User: The target is COX assembly mitochondrial protein from Zoopagales: MHTLTRQEEEQLLTEFQKRARKHCDPAIKAFADCATGRTVSVIWACRPLQREMNACLKSYGESGELERMKLELLRQKRARAAAASQASTAETRSE

The starting binder is a nanobody, numbered sequentially along its chain: EVQLVESGGGVVQPGGSLRLSCVASRIFLDILVIAWYRQTPGNQRDWLATIFPFFPAKYADSVKGRFTVSRDNAKNTVYLQMNSLRPEDTALYYCRDEDEDYWGQGTLVTVSS

Folding the sequences together gives this model.
Amino acid sequence: MHTLTRQEEEQLLTEFQKRARKHCDPAIKAFADCATGRTVSVIWACRPLQREMNACLKSYGESGELERMKLELLRQKRARAAAASQASTAETRSE
Amino acid sequence: EVQLVESGGGVVQPGGSLRLSCVASRIFLDILVIAWYRQTPGNQRDWLATIFPFFPAKYADSVKGRFTVSRDNAKNTVYLQMNSLRPEDTALYYCRDEDEDYWGQGTLVTVSS
Repeated sequence: MHTLTRQEEEQLLTEFQKRARKHCDPAIKAFADCATGRTVSVIWACRPLQREMNACLKSYGESGELERMKLELLRQKRARAAAASQASTAETRSE
Repeated sequence: EVQLVESGGGVVQPGGSLRLSCVASRIFLDILVIAWYRQTPGNQRDWLATIFPFFPAKYADSVKGRFTVSRDNAKNTVYLQMNSLRPEDTALYYCRDEDEDYWGQGTLVTVSS
């Protein structure tokens, strides 16, 4: 239980993405409102809102939150493994 | 600072398919606006498609229906799936972080019989 599995990393990244979306929701919504119904013009007309959305997301991504989430998940895995080992030991002793 | 590396180019016959990759070395996967461009010798780079965080991708009319952009956050990779390739799709293909003012080396796609 020293590292995350690939599946656990994917789940972690999905949860991180969900938190980043919630954190930056006003900027994301502003861009989406501008971009809805546009085609090529989104590249030019919504550029400032795109930049504001990206700035928020990049700032959140650089906050260290993903690393903190990773460490917490690893801590939870260790705790579950320790609890399972203690339960197994207790069952053996009661016999 | 994000660095993007294109790959997956090669030689393919008309009507064939290729999938190009755009790999970031340091990416927070849900945050980049990534665009694909292509360039033939002596011409300007042509915009092809853009993938946005939390919003549907946009495509140039010349590739709509044939090319699809997608993202794999676990691999820090954006893909360009190119189907029904034509000789006029022969070009050097680039991916770009739209907030940065730099271009990579590109990956060469040649469509010929």

Every structure here, and every gain, loss or tie, is computed rather than measured.

What does the first trial show, with V to Y at position 33 in CDR1 and F to L at 54 in CDR2?

Model: It is a poorer predicted binder than the start, which remains the running best. Originally V33 touches target Q50, and F54 lies against target Q17, R21, I28 and L57. The variant cannot be placed reliably, and neither mutation can be singled out.

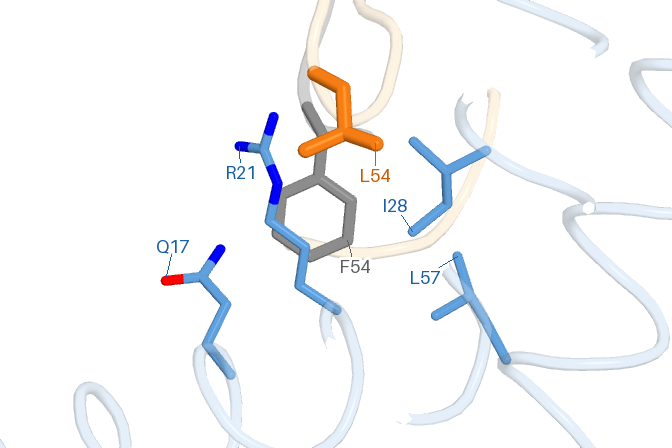
F to L at 54 near target Q17, R21, I28 and L57, overlaid on the earlier pose, with old side chains gray, new ones orange and target residues blue. Each close-up shows one of several predicted models, with close polar atoms joined by dashes; the text follows the consensus of the predictions, so the two can differ.

User: What about L to P at position 29, P to A at 53, and, in CDR3, D to R at 97 and E to Y at 98?

Model: This scores far below the running best. L29 has no steady contact, but P53 sits on target M53 and L57, D97 pairs with target K58, and E98's backbone hydrogen-bonds to target R47. Arginine at 97 might repel that lysine, though no dependable pose emerges to check.

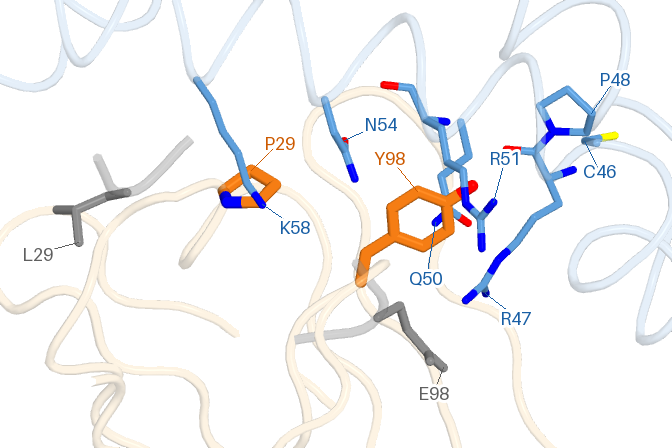
E to Y at 98 and L to P at 29, overlaid on the earlier pose, with target R47, Q50, R51 and K58.

User: And D to T at position 30 with F to V at 52?

Model: The pair underperforms in silico. D30 originally meets target Q17, and F52 meets target F31. Valine may be too short to replace that ring contact, but the variant's placement is uncertain.

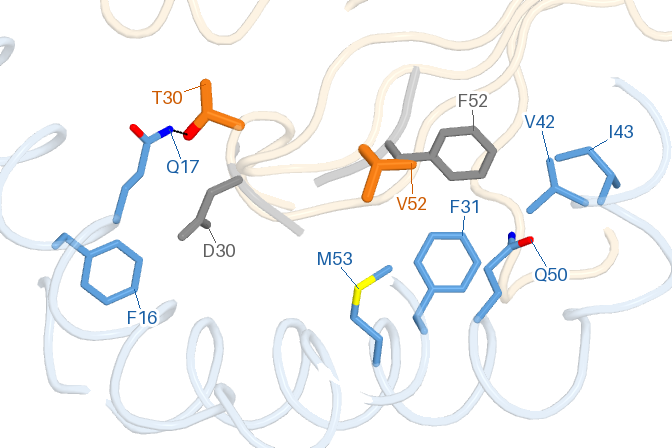
F to V at 52 and D to T at 30, with target F16, Q17, F31 and V42.

User: How does V to N at position 33 fare alone?

Model: It scores below the running best. Asparagine puts a polar amide where valine touches target Q50. With no trustworthy pose, contacts cannot explain the drop.

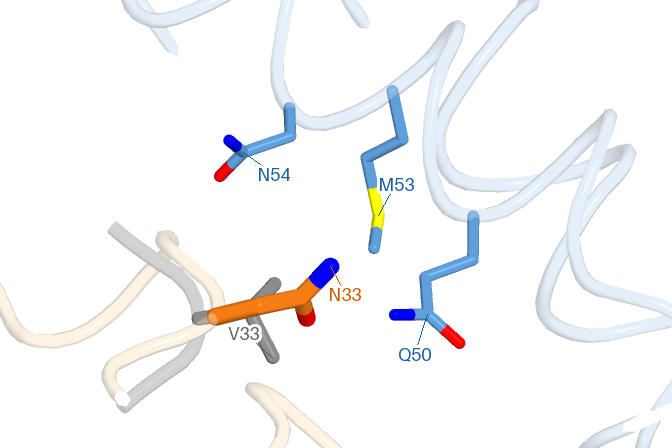
V to N at 33, with target Q50, M53 and N54.

User: And F to Q at position 54?

Model: That is a far poorer predicted binder, with no convincing pose. Glutamine probably cannot replace the broad, nonpolar ring against target I28, L57 and the stems of Q17 and R21.

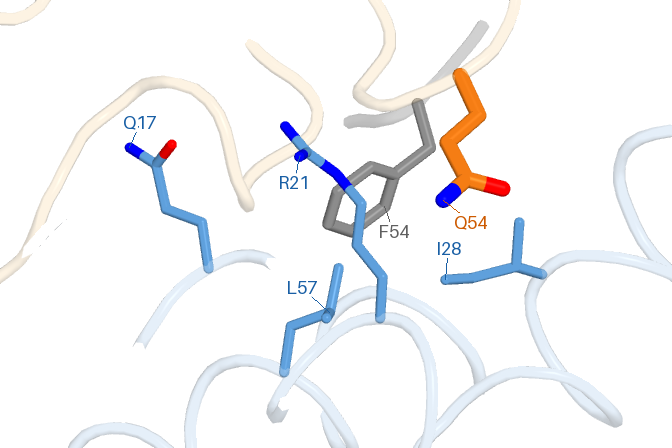
F to Q at 54, with target Q17, R21, I28 and L57.

User: What happens with I to P at position 31, in CDR1?

Model: It outperforms the start in silico and becomes the running best. Isoleucine touches target L57 and K58, whereas proline has no steady partner. Contacts do not explain the gain; proline may favor a useful loop shape.

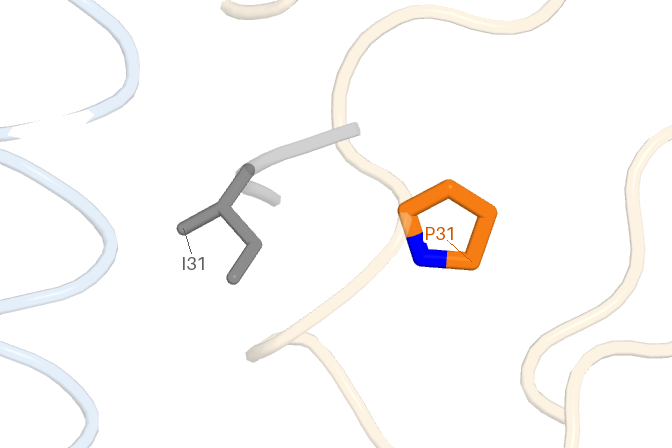
I to P at 31, with the old binder overlaid on the new pose and no target residue near enough to draw.

User: What about F to W at both positions 28 and 55?

Model: The variant scores below the running best. In CDR1, residue 28 trades target F16 and Q17 for L13, F16 and L66. In CDR2, residue 55 keeps target F31, A32 and A35 and adds T36. Binder F52 and K58 gain contacts too, so the wider footprint leaves the drop unexplained.

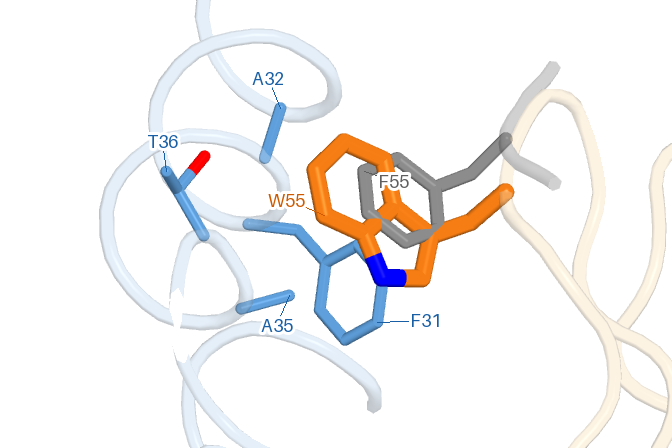
F to W at 55, with target F31, A32, A35 and T36.

User: And V to L at position 33, with P to Y at 53, F to Y at 55 and D to Y at 99?

Model: This underperforms badly in silico. All four side chains grow, and D99 gives up the charge it uses here to pair with target R51. Crowding around target Q50, M53 or A32 is plausible, but the pose is too uncertain to tell.

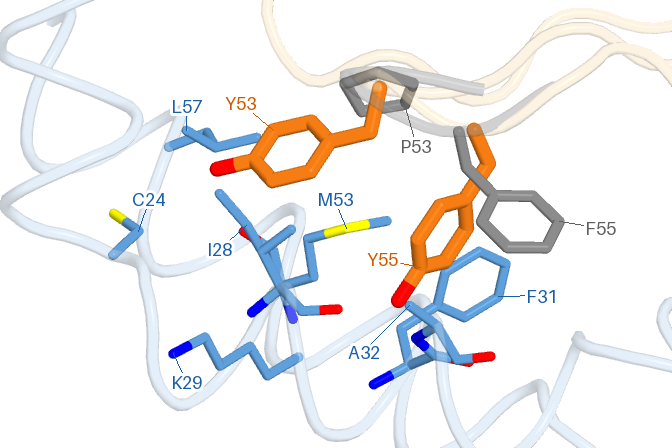
F to Y at 55 and P to Y at 53, overlaid on the earlier pose, with target F31, A32, M53 and L57.

User: How about L to F at position 29 and F to L at 52?

Model: It scores far below the running best and cannot be positioned reliably. L29 has no lasting partner, while F52 rests on target F31 and V42. Losing that ring may matter, though neither mutation is isolated.

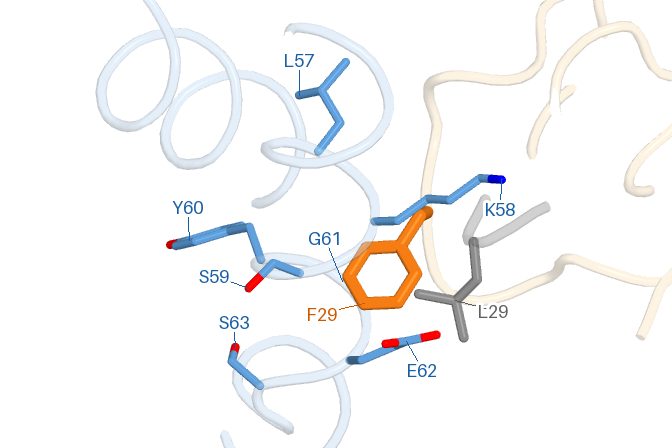
L to F at 29, overlaid on the earlier pose, with target L57, K58 and G61.

User: What comes of P to F at position 31 and V to T at 33?

Model: This is a better predicted binder and the new running best. Unlike proline, binder F31 covers target F16, A20, L57 and G61, and its backbone hydrogen-bonds to N54. T33, similar in shape to valine, keeps target Q50 and adds a hydrogen bond to N54. Either or both could help.

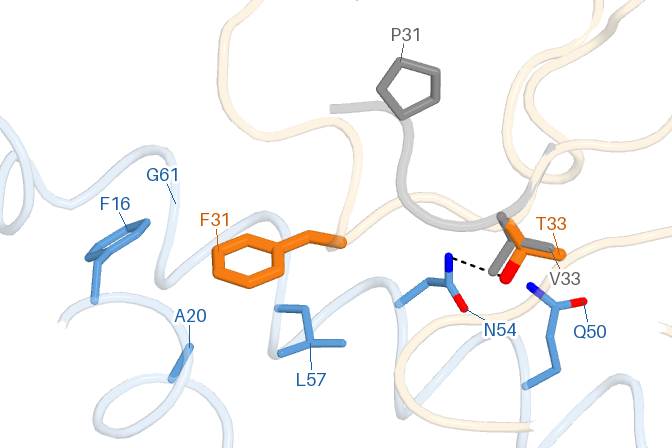
P to F at 31 and V to T at 33, with target F16, A20, N54 and L57, the old binder overlaid on the new pose.

User: And L to F at position 29, F to P at 31, L to M at 32 and T to V at 33?

Model: The combination underperforms in silico. The pose shifts, and P31 meets target N54, L57 and K58, leaving F16 and A20. V33 lacks the hydrogen bond to N54, while F29 and M32 only graze the target. Undoing the previous mutations probably contributes.

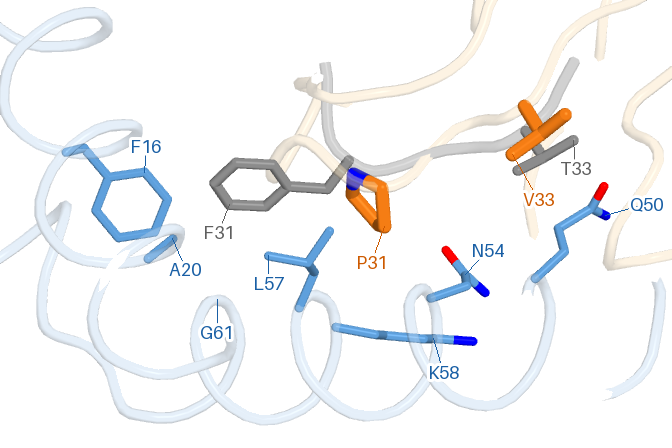
F to P at 31 and T to V at 33, with target F16, A20, Q50 and N54.

User: What about K to I at position 58, in the binder's CDR2?

Model: It scores above the running best and replaces it. Lysine hydrogen-bonds to target R38's backbone and touches V42; isoleucine instead rests on target I43. A nonpolar side chain seems to suit this greasy patch. Binder T33 also gains a hydrogen bond to target Q50, and D99 a salt bridge to R47.

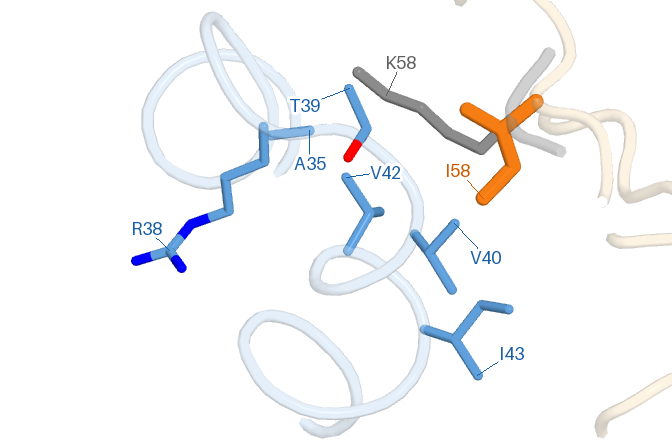
K to I at 58, with target R38, V42 and I43.

User: And D to M at position 30, L to F at 32, Y to H at 59 and E to G at 100?

Model: Together they outperform the running best in silico, and all carry forward. M30 exchanges a hydrogen bond to target Q17 for packing along L13, F16 and Q17, while F32 keeps target K58. H59 loses a faint touch on target V40, and G100 loses a salt bridge to target K58. Added nonpolar contact may outweigh those losses, but the credit cannot be divided.

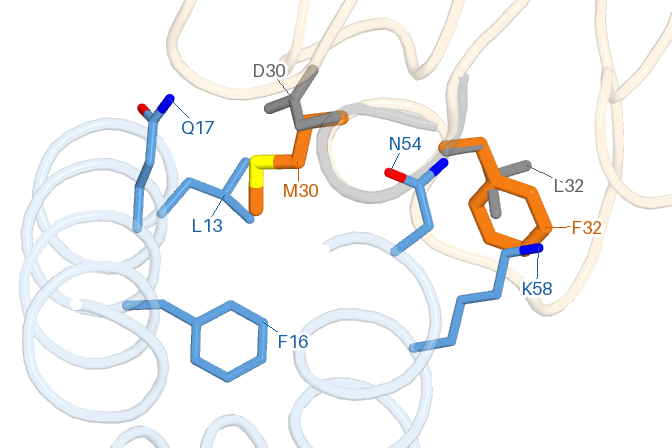
D to M at 30 and L to F at 32, with target L13, F16, Q17 and K58.

User: How does F to V at position 31 do?

Model: It is a poorer predicted binder. Valine keeps target L57 but misses F16, A20 and G61, and binder F28 also loses target F16 and G61. The ring appears to span this patch and support its neighbor.

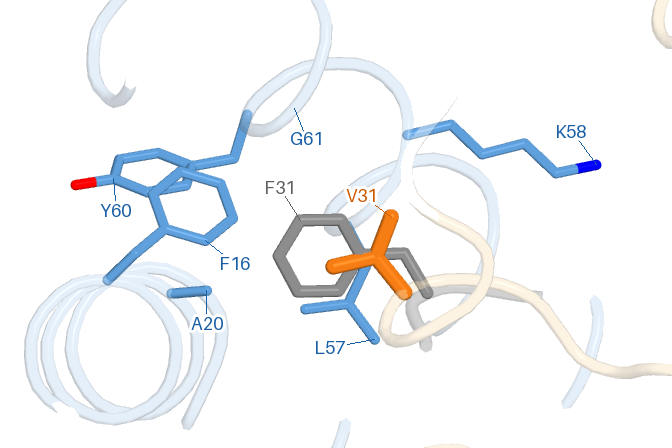
F to V at 31, with target F16, A20, L57 and G61.

User: What about F to D at position 32 and P to T at 53?

Model: They score below the running best. D32 adds a salt bridge to target K58, but D97 loses its own. T53 keeps target L57 and hydrogen-bonds to N54 while leaving M53. Binder M30 also slips off target F16, so the new polar bonds may not repay the lost packing.

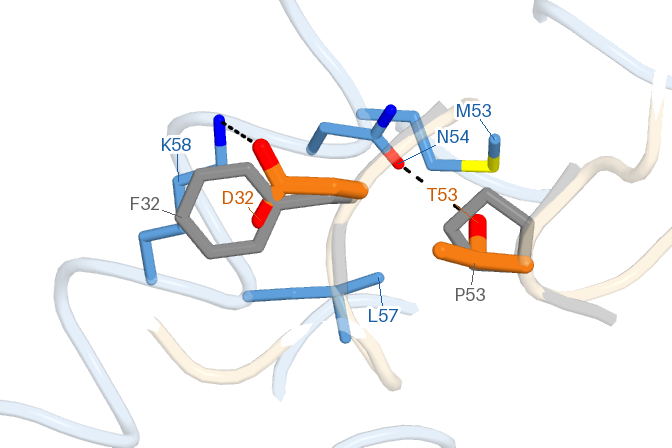
P to T at 53 and F to D at 32, with target M53, N54, L57 and K58.

User: And T to V at position 33, P to D at 53, F to S at 54 and I to V at 58?

Model: This is a much poorer predicted binder. V33 loses the hydrogen bond to target N54, while V58 keeps I43. D53 bonds to target Q17 and R21, but S54 merely brushes R21 and I28. Losing F54 is a likely contributor, given the glutamine trial.

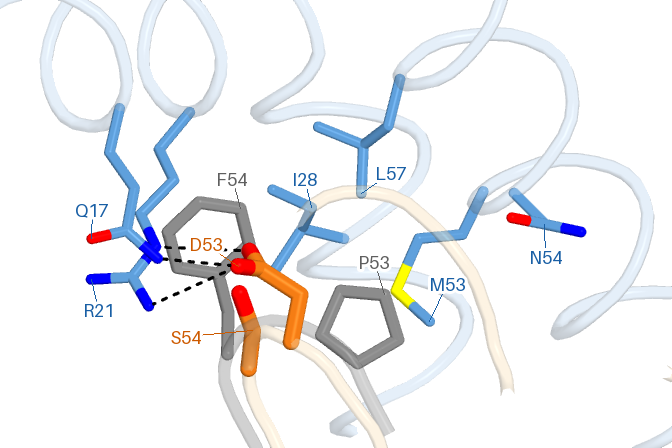
P to D at 53 and F to S at 54, with target Q17, R21, I28 and L57.

User: What about F to S at position 31, F to L at 32, F to I at 55 and D to E at 97?

Model: It underperforms heavily in silico. S31 reaches only target L57 and K58, L32 hardly meets that lysine, and I55 loses target A35. E97 preserves the salt bridge, so removing three rings seems the likelier cause.

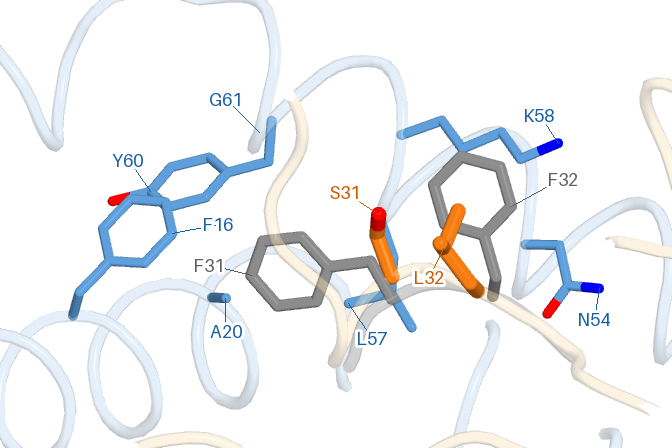
F to S at 31 and F to L at 32, with target F16, A20, L57 and K58.

User: Which design is best overall, and what does this target want?

Model: The design that introduces M30, F32, H59 and G100, retaining F31, T33 and I58, is a far better predicted binder than the start: EVQLVESGGGVVQPGGSLRLSCVASRIFLMFFTIAWYRQTPGNQRDWLATIFPFFPAIHADSVKGRFTVSRDNAKNTVYLQMNSLRPEDTALYYCRDEDGDYWGQGTLVTVSS

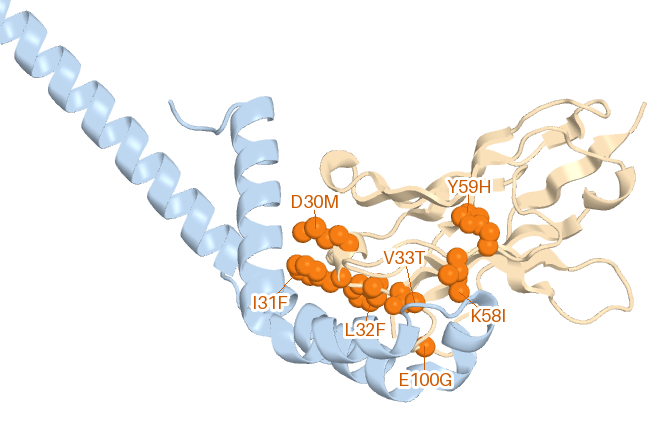
The final complex, with target pale blue, binder pale orange and side chains differing from the start as orange spheres.

The predictions favor nonpolar side chains against the target's helices. Single mutations give the firmest support: phenylalanine at binder position 31 over target F16, A20 and L57, phenylalanine at 54 against target I28 and L57, and isoleucine at 58 on target I43.

Less directly, they favor binder F28 and M30 near target F16, F32 on target K58, F52 and F55 around target F31, and compact P53 on target M53 and L57. Framework W47, never varied, covers target V40 and I43. Polar contacts come from small, hydroxyl-bearing T33 at target N54, acidic D97 and D99 at target K58, and E98's backbone at target R47.

The predictions argue against shrinking the key rings, asparagine at 33, paired tryptophans at 28 and 55, and trading nonpolar packing for extra polar bonds.